Side-chain swaps in a minibinder against a Demequina ArsR/SmtB regulator

The target is a metalloregulator ArsR/SmtB family transcription factor from a Demequina species.

Target sequence: MDPELEAQLLTQERDARLWAALSHPARRAVLEWLDVGPATATDLAGSISARFGVRRSRASQHLRALAAAGLVRVIHDGSERWYAIADDAALPVARWLRDRGLISERGEGR

Starting binder sequence: DERFEAFKKWFKSSKGERYYEKFLDYRKKYPEFEEYDEESLKNPKELRKVMRLEMKIVLEEEQ

Co-folded model of the target and the binder:
Amino acid sequence: MDPELEAQLLTQERDARLWAALSHPARRAVLEWLDVGPATATDLAGSISARFGVRRSRASQHLRALAAAGLVRVIHDGSERWYAIADDAALPVARWLRDRGLISERGEGR
Amino acid sequence: DERFEAFKKWFKSSKGERYYEKFLDYRKKYPEFEEYDEESLKNPKELRKVMRLEMKIVLEEEQ
């Protein structure tokens, strides 16, 4: 396979995972909570389950989707897994929004 | 341990600077943080306690 074509396909798959991960309100809530700092998988799954009325297994699937999209980093600490916000993982989304004029370059916060 | 090194790397980024500012705000606002200081954030056991306390507050408050 042509290396340049392969790179384009991998980028498209990465971007699709990113958009899909951001589309669900439970996953967006996790990102908002993690703004304060890292949290354990147990605490996050419990809060997802309680607030969105889903089983713990579904809550865990949400966390894995965020990690697979590169939005969060998984840190293993003994028997616990911690999640933390990843650096600049949503740049393709931000760039796409700016290119469409949906947000300004100045980033005015009002 | 290599696992704690990943925490150290994360804390050295811009995310860690924002985290420290939030920790100071929490210290002013919540008495249960009075026993922790900047050195606590360098101690693995204490850092985990601080992170758990902060997240508990976030998850109990309407964020």

Nothing here is measured: every structure and every outcome comes from a prediction model.

The first mutant is R48Q. The binder's Arg48, on helix 4, lies against target Trp82 and forms a salt bridge with Asp77. Within the binder, this swap decreases the predicted affinity for the target. The model finds no reliable bound arrangement, so there are no new contacts to inspect. Glutamine is shorter and uncharged, and losing the pairing with Asp77 is a likely cause. The starting sequence remains the working design.

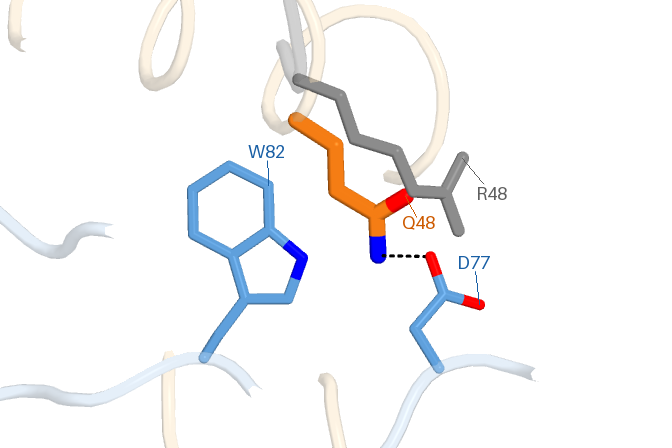
R48Q beside target Asp77 and Trp82, with the old side chain in gray, the new one in orange and target residues in blue. Only one of the repeated predictions is pictured each time, with dashes for its possible hydrogen bonds; the text goes by what most predictions agree on, which may be fewer bonds.

Next, L59R comes together with Q63I. Binder Leu59, on helix 4, rests against target Trp33, Asp43 and Ser47, while the terminal Gln63 only grazes target Arg51. The computed binding outcome, with the working design as the point of comparison, is a loss. The mutant cannot be placed with confidence. A charged arginine may be a poor substitute for leucine against Trp33, but the two swaps cannot be judged separately. Neither is kept.

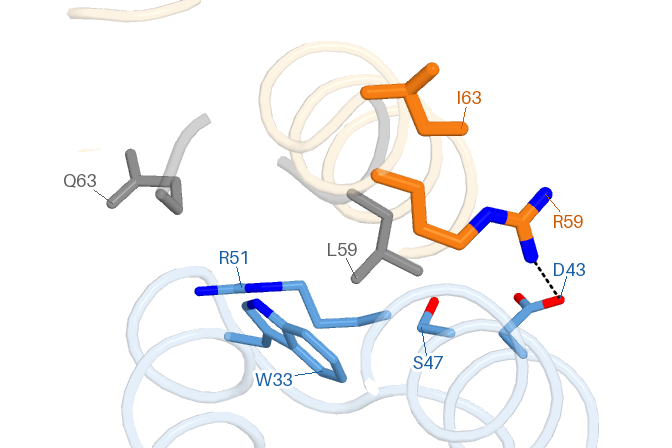
L59R and Q63I with target Trp33, Asp43, Ser47 and Arg51.

E61N changes a helix 4 glutamate that has no consistent contact with the target. If we introduce it, the model shows essentially steady binding. Asn61 makes no lasting contact either, which probably explains why removing the charge matters so little. The working design keeps Glu61.

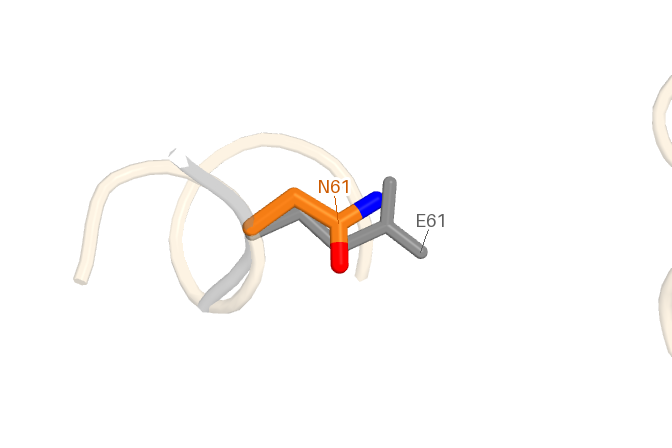
E61N, with no target residue near enough to be drawn.

K15R alters helix 2, where the binder's Lys15 touches target Ile85 and forms a salt bridge with Asp87. The swap is predicted to make a tighter binder than the working design. Arg15 still touches Ile85 and Asp87, but its salt bridge is now to target Asp35. Elsewhere, binder Ser14 gains a hydrogen bond to Asp87, and binder Arg52 loses its bridge to Asp43. Arginine's longer reach and broad charged end plausibly let it engage Asp35 without leaving its old neighbors. K15R joins the working design.

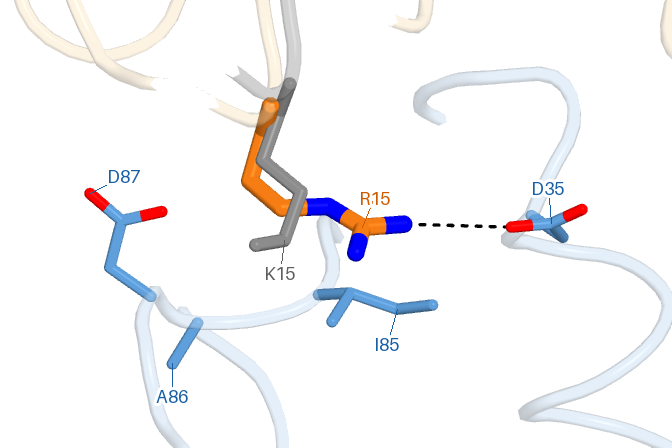
K15R with target Asp35, Ile85, Ala86 and Asp87.

R48L and M51I arrive together on helix 4. Binder Arg48 pairs with target Asp77 and leans on Trp82, and binder Met51 sits against Pro38 and Trp82. Summary of the prediction: a large setback. No dependable complex emerges. Leucine, like glutamine earlier, cannot supply a charge for Asp77, and branched isoleucine may fit poorly where flexible methionine lay. Their shares of the loss are unknown, and both are dropped.

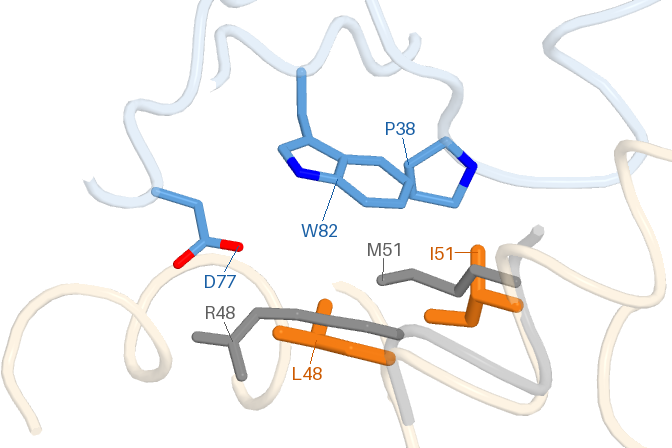
R48L and M51I with target Pro38, Asp77 and Trp82.

The next mutant combines R3Y and R52I. Binder Arg3, on helix 1, now touches target Gly78, while Arg52, on helix 4, bridges to Glu80 and lies along Trp82. Edited this way, the binder is expected to hold the target much less strongly. Its position on the target becomes uncertain. Removing two positive charges beside an acidic stretch of the target is a reasonable explanation, though neither swap is isolated. Both arginines stay.

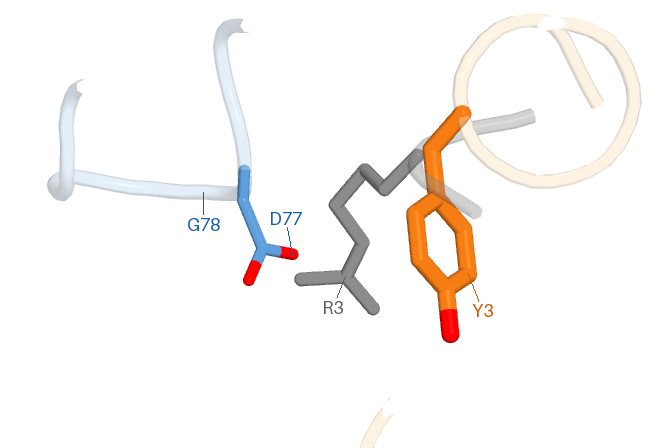
R3Y near target Asp77 and Gly78, with the mutant overlaid on the earlier design's pose.

A6G and E62L change opposite ends of the binder. Ala6, on helix 1, contacts target Ile75, and Glu62, on helix 4, forms a salt bridge with target Arg51. Together the swaps increase the modelled affinity. Gly6 hardly reaches Ile75, but binder Trp10 now settles against it, and Leu62 trades the salt bridge for a hydrogen bond from its backbone to Arg51. Trimming position 6 may give the tryptophan room, though either swap could be responsible for the gain. Both enter the working design.

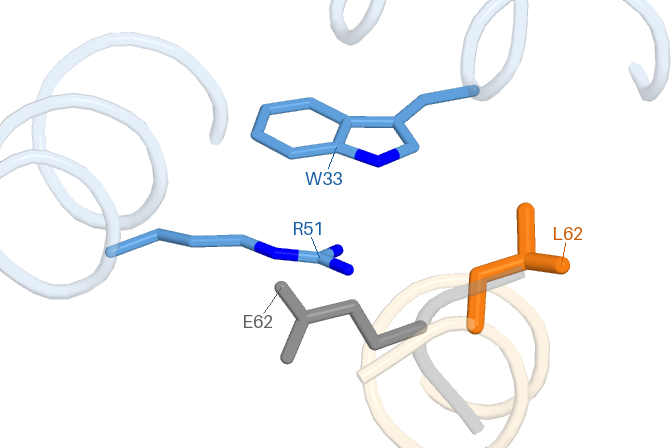
E62L with target Trp33 and Arg51.

R15K is paired with Q63D. Binder Arg15 bridges to target Asp35 and touches Ile85 and Asp87, and Gln63 just brushes target Arg51. Against the working design, the predicted outcome is a large loss. Lys15 retains only Ile85, while Asp63 forms a salt bridge with Arg51. Since K15R helped by itself, undoing it probably contributes, although Q63D could also play a part. The new terminal bridge does not rescue the mutant, and neither swap is retained.

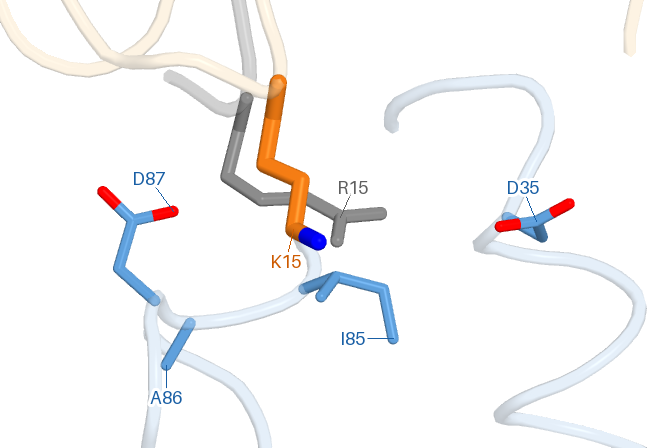
R15K with target Asp35, Ile85, Ala86 and Asp87.

Y19A replaces a helix 2 tyrosine that covers the target loop of Val36, Gly37 and Pro38. If we introduce it, we should expect much looser binding. The model no longer settles on a trustworthy complex. A flat aromatic ring suits a loop with small, nonpolar residues and exposed backbone, and alanine presumably leaves that surface uncovered. Tyr19 stays.

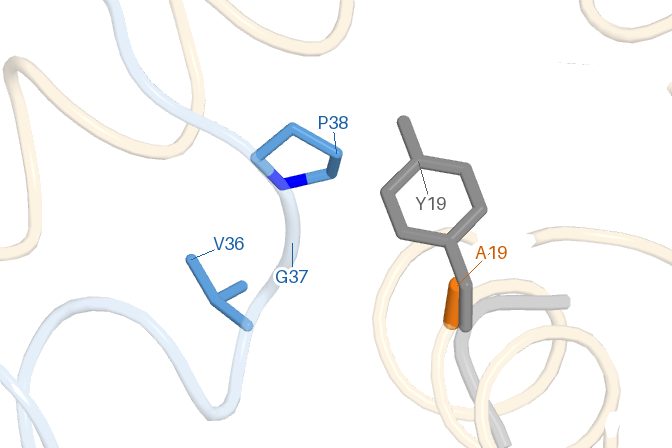
Y19A with target Val36, Gly37 and Pro38.

R3K comes with S13N. In the working design, Arg3 makes only glancing contact with target His76 and Asp77, and Ser13, in the loop after helix 1, touches Asp87. The pair likely makes a far looser binder in the prediction. No convincing placement is found. These are mild substitutions at modest contacts, and the contacts do not explain so large a drop. Both are discarded.

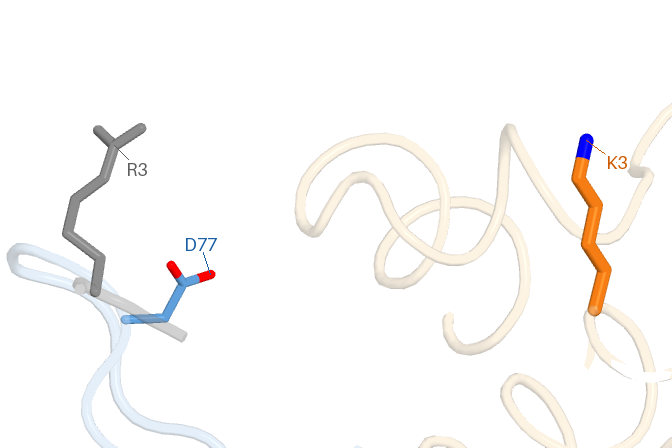
R3K near target Asp77, with the mutant superimposed on the earlier design's pose.

K22W changes a helix 2 lysine that lies against target Asp35 and Val36 and forms a salt bridge with the aspartate. Computed summary: a setback. Trp22 keeps Val36 but loses Asp35. Binder Trp10 gains Gly37 while giving up Ile75 and its hydrogen bond to the Ile85 backbone. Arg15 picks up bonds to the Asp35 backbone and to Asp87, and Ser14 loses its own to Asp87. The missing charge pair and the shift around the bulky ring probably outweigh the additions. Lys22 remains.

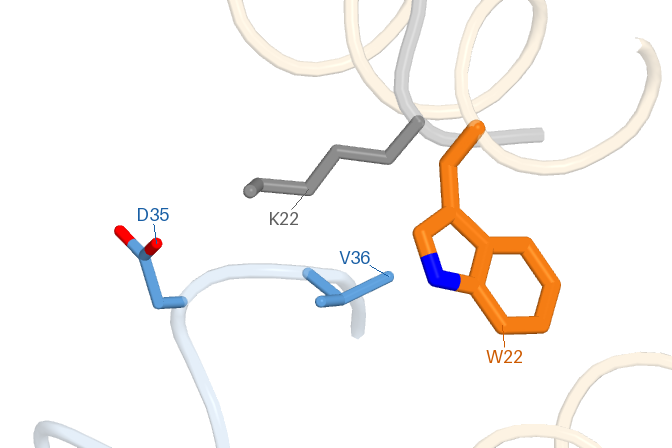
K22W with target Asp35 and Val36.

M55F sits on helix 4, where the binder's methionine contacts target Trp33, Leu34 and Ala39. With this swap, the binder is predicted to bind much more strongly. Phe55 keeps Trp33 and Ala39, leaves Leu34, and extends to Asp43, Leu44 and Ser47. The broad, rigid ring seems to fill this partly hydrophobic patch better than methionine. Elsewhere, the backbones of binder Ser14 and Arg15 gain hydrogen bonds to Asp87, and Leu62 reaches Glu32. Trp10 loses its bond to Ile85, Arg15 its packing against Asp87, and Tyr19 its contact with Pro38. M55F is carried forward.

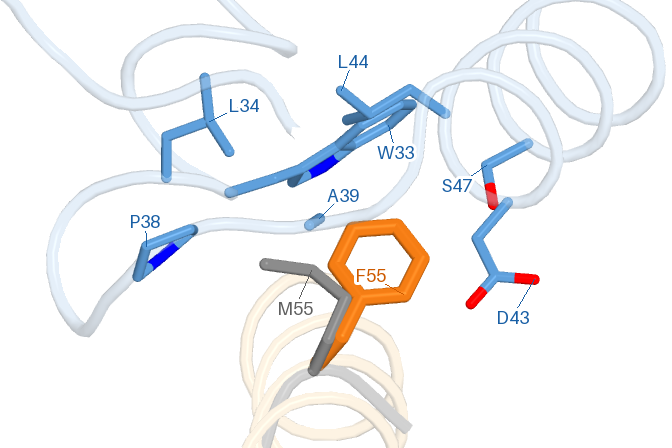
M55F with target Trp33, Leu34, Pro38, Ala39, Asp43, Leu44 and Ser47.

R18K changes a helix 2 arginine that forms a salt bridge with target Asp35 and a hydrogen bond to its backbone. The swap lowers the binder's computed affinity. Lys18 has no persistent target contact. Binder Trp10 trades Ala84 for Gly37, and the backbone bonds from Ser14 and Arg15 to Asp87 disappear, although Arg15 gains a salt bridge there. As at position 15, charge alone appears insufficient, with arginine offering more reach and more hydrogen-bond donors. Arg18 is kept.

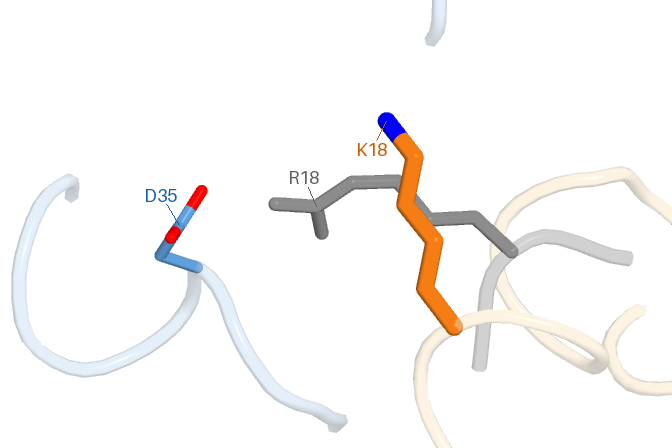
R18K with target Asp35.

Y26W enlarges a helix 2 aromatic residue that rests on target Val36. Compared with the working design, the modelled outcome is a loss. Trp26 touches the same valine and gains no new partner, so the contacts offer no clear reason for the decline. Tyr26 stays.

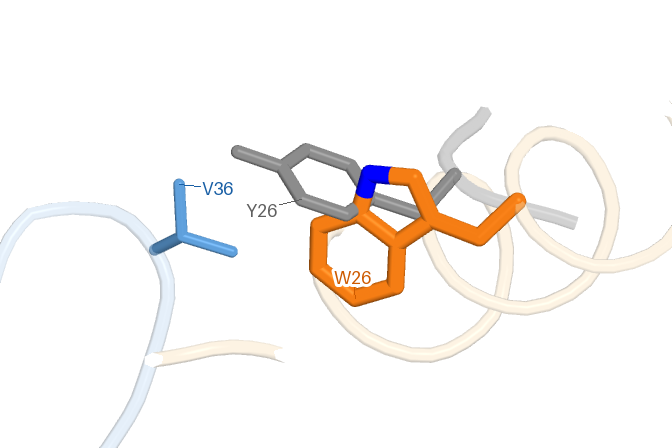
Y26W with target Val36.

R52P replaces the helix 4 arginine that now bridges to target Asp43 and lies along Trp82. If we introduce it, the model gives much looser binding. The complex is no longer confidently resolved. Like the earlier isoleucine, proline removes the positive charge. It also lacks the backbone hydrogen a helix needs, so it may distort a helix that carries much of the interface. The swap is rejected.

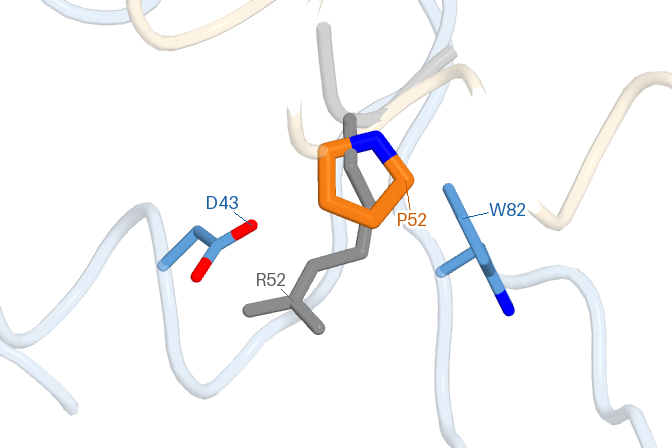
R52P with target Asp43 and Trp82.

L59M changes the helix 4 leucine that contacts target Trp33 and Ser47 and hydrogen-bonds through its backbone to Arg51. Relative to the working design, it is predicted to make a looser binder. Met59 keeps Trp33 and Ser47, but the backbone bond is gone. Binder Arg3 loses Gly78, Trp10 trades Ile75 for Gly37, and Ser14 loses its backbone bond to Asp87. Binder Lys9 also comes close to the like-charged target Arg73. Compact leucine may seat the binder better than a longer, more flexible side chain. Leu59 stays.

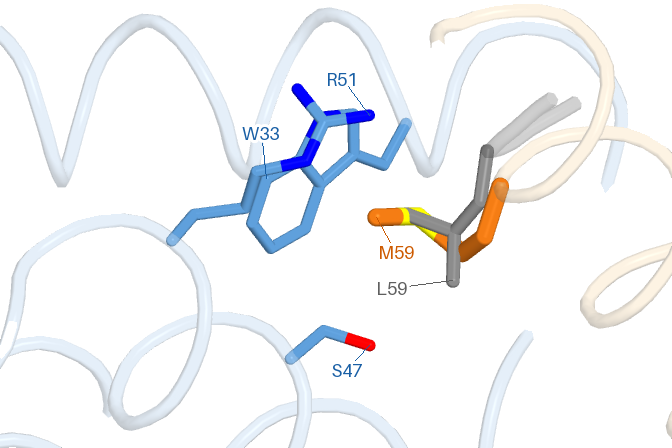
L59M with target Trp33, Ser47 and Arg51.

The best design overall carries A6G, K15R, M55F and E62L. Its predicted binding is far better than that of the starting binder, and its interface is modelled with confidence.

Final binder sequence: DERFEGFKKWFKSSRGERYYEKFLDYRKKYPEFEEYDEESLKNPKELRKVMRLEFKIVLEELQ

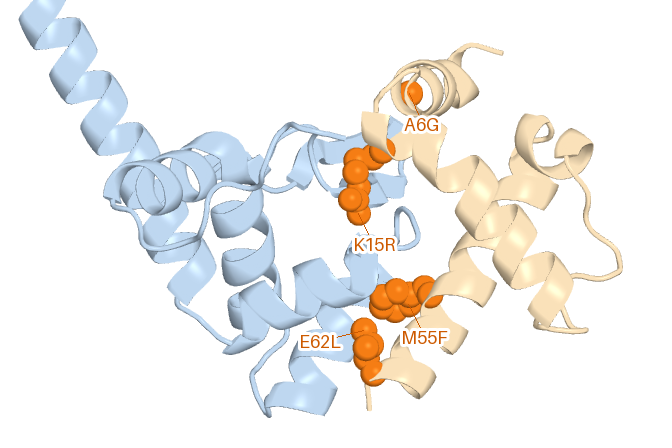
The whole final complex, with the target in pale blue, the binder in pale orange and side chains that differ from the start as orange spheres.

For this target, the predictions favor hydrophobic packing flanked by positive charge. On the binder's helix 4, they favor phenylalanine at 55 and leucine at 59 against target Trp33 and its neighbors. On helix 2, they favor tyrosines at 19 and 26 over the loop around Val36. Binder Phe7, Trp10 and Met51 cover the surface formed by target Pro38, Ile75 and Trp82, though none is tested alone. Gly6 and Leu62 are supported only as a pair.

Around target Asp35, the predictions favor arginines at binder positions 15 and 18 and lysine at 22. Beside Trp82, they favor Arg48 for target Asp77 and Arg52 for Asp43 or Glu80. They weigh against removing these charges, using lysine at 15 or 18, shrinking Tyr19, placing tryptophan at 22 or 26, and putting proline at 52 in helix 4.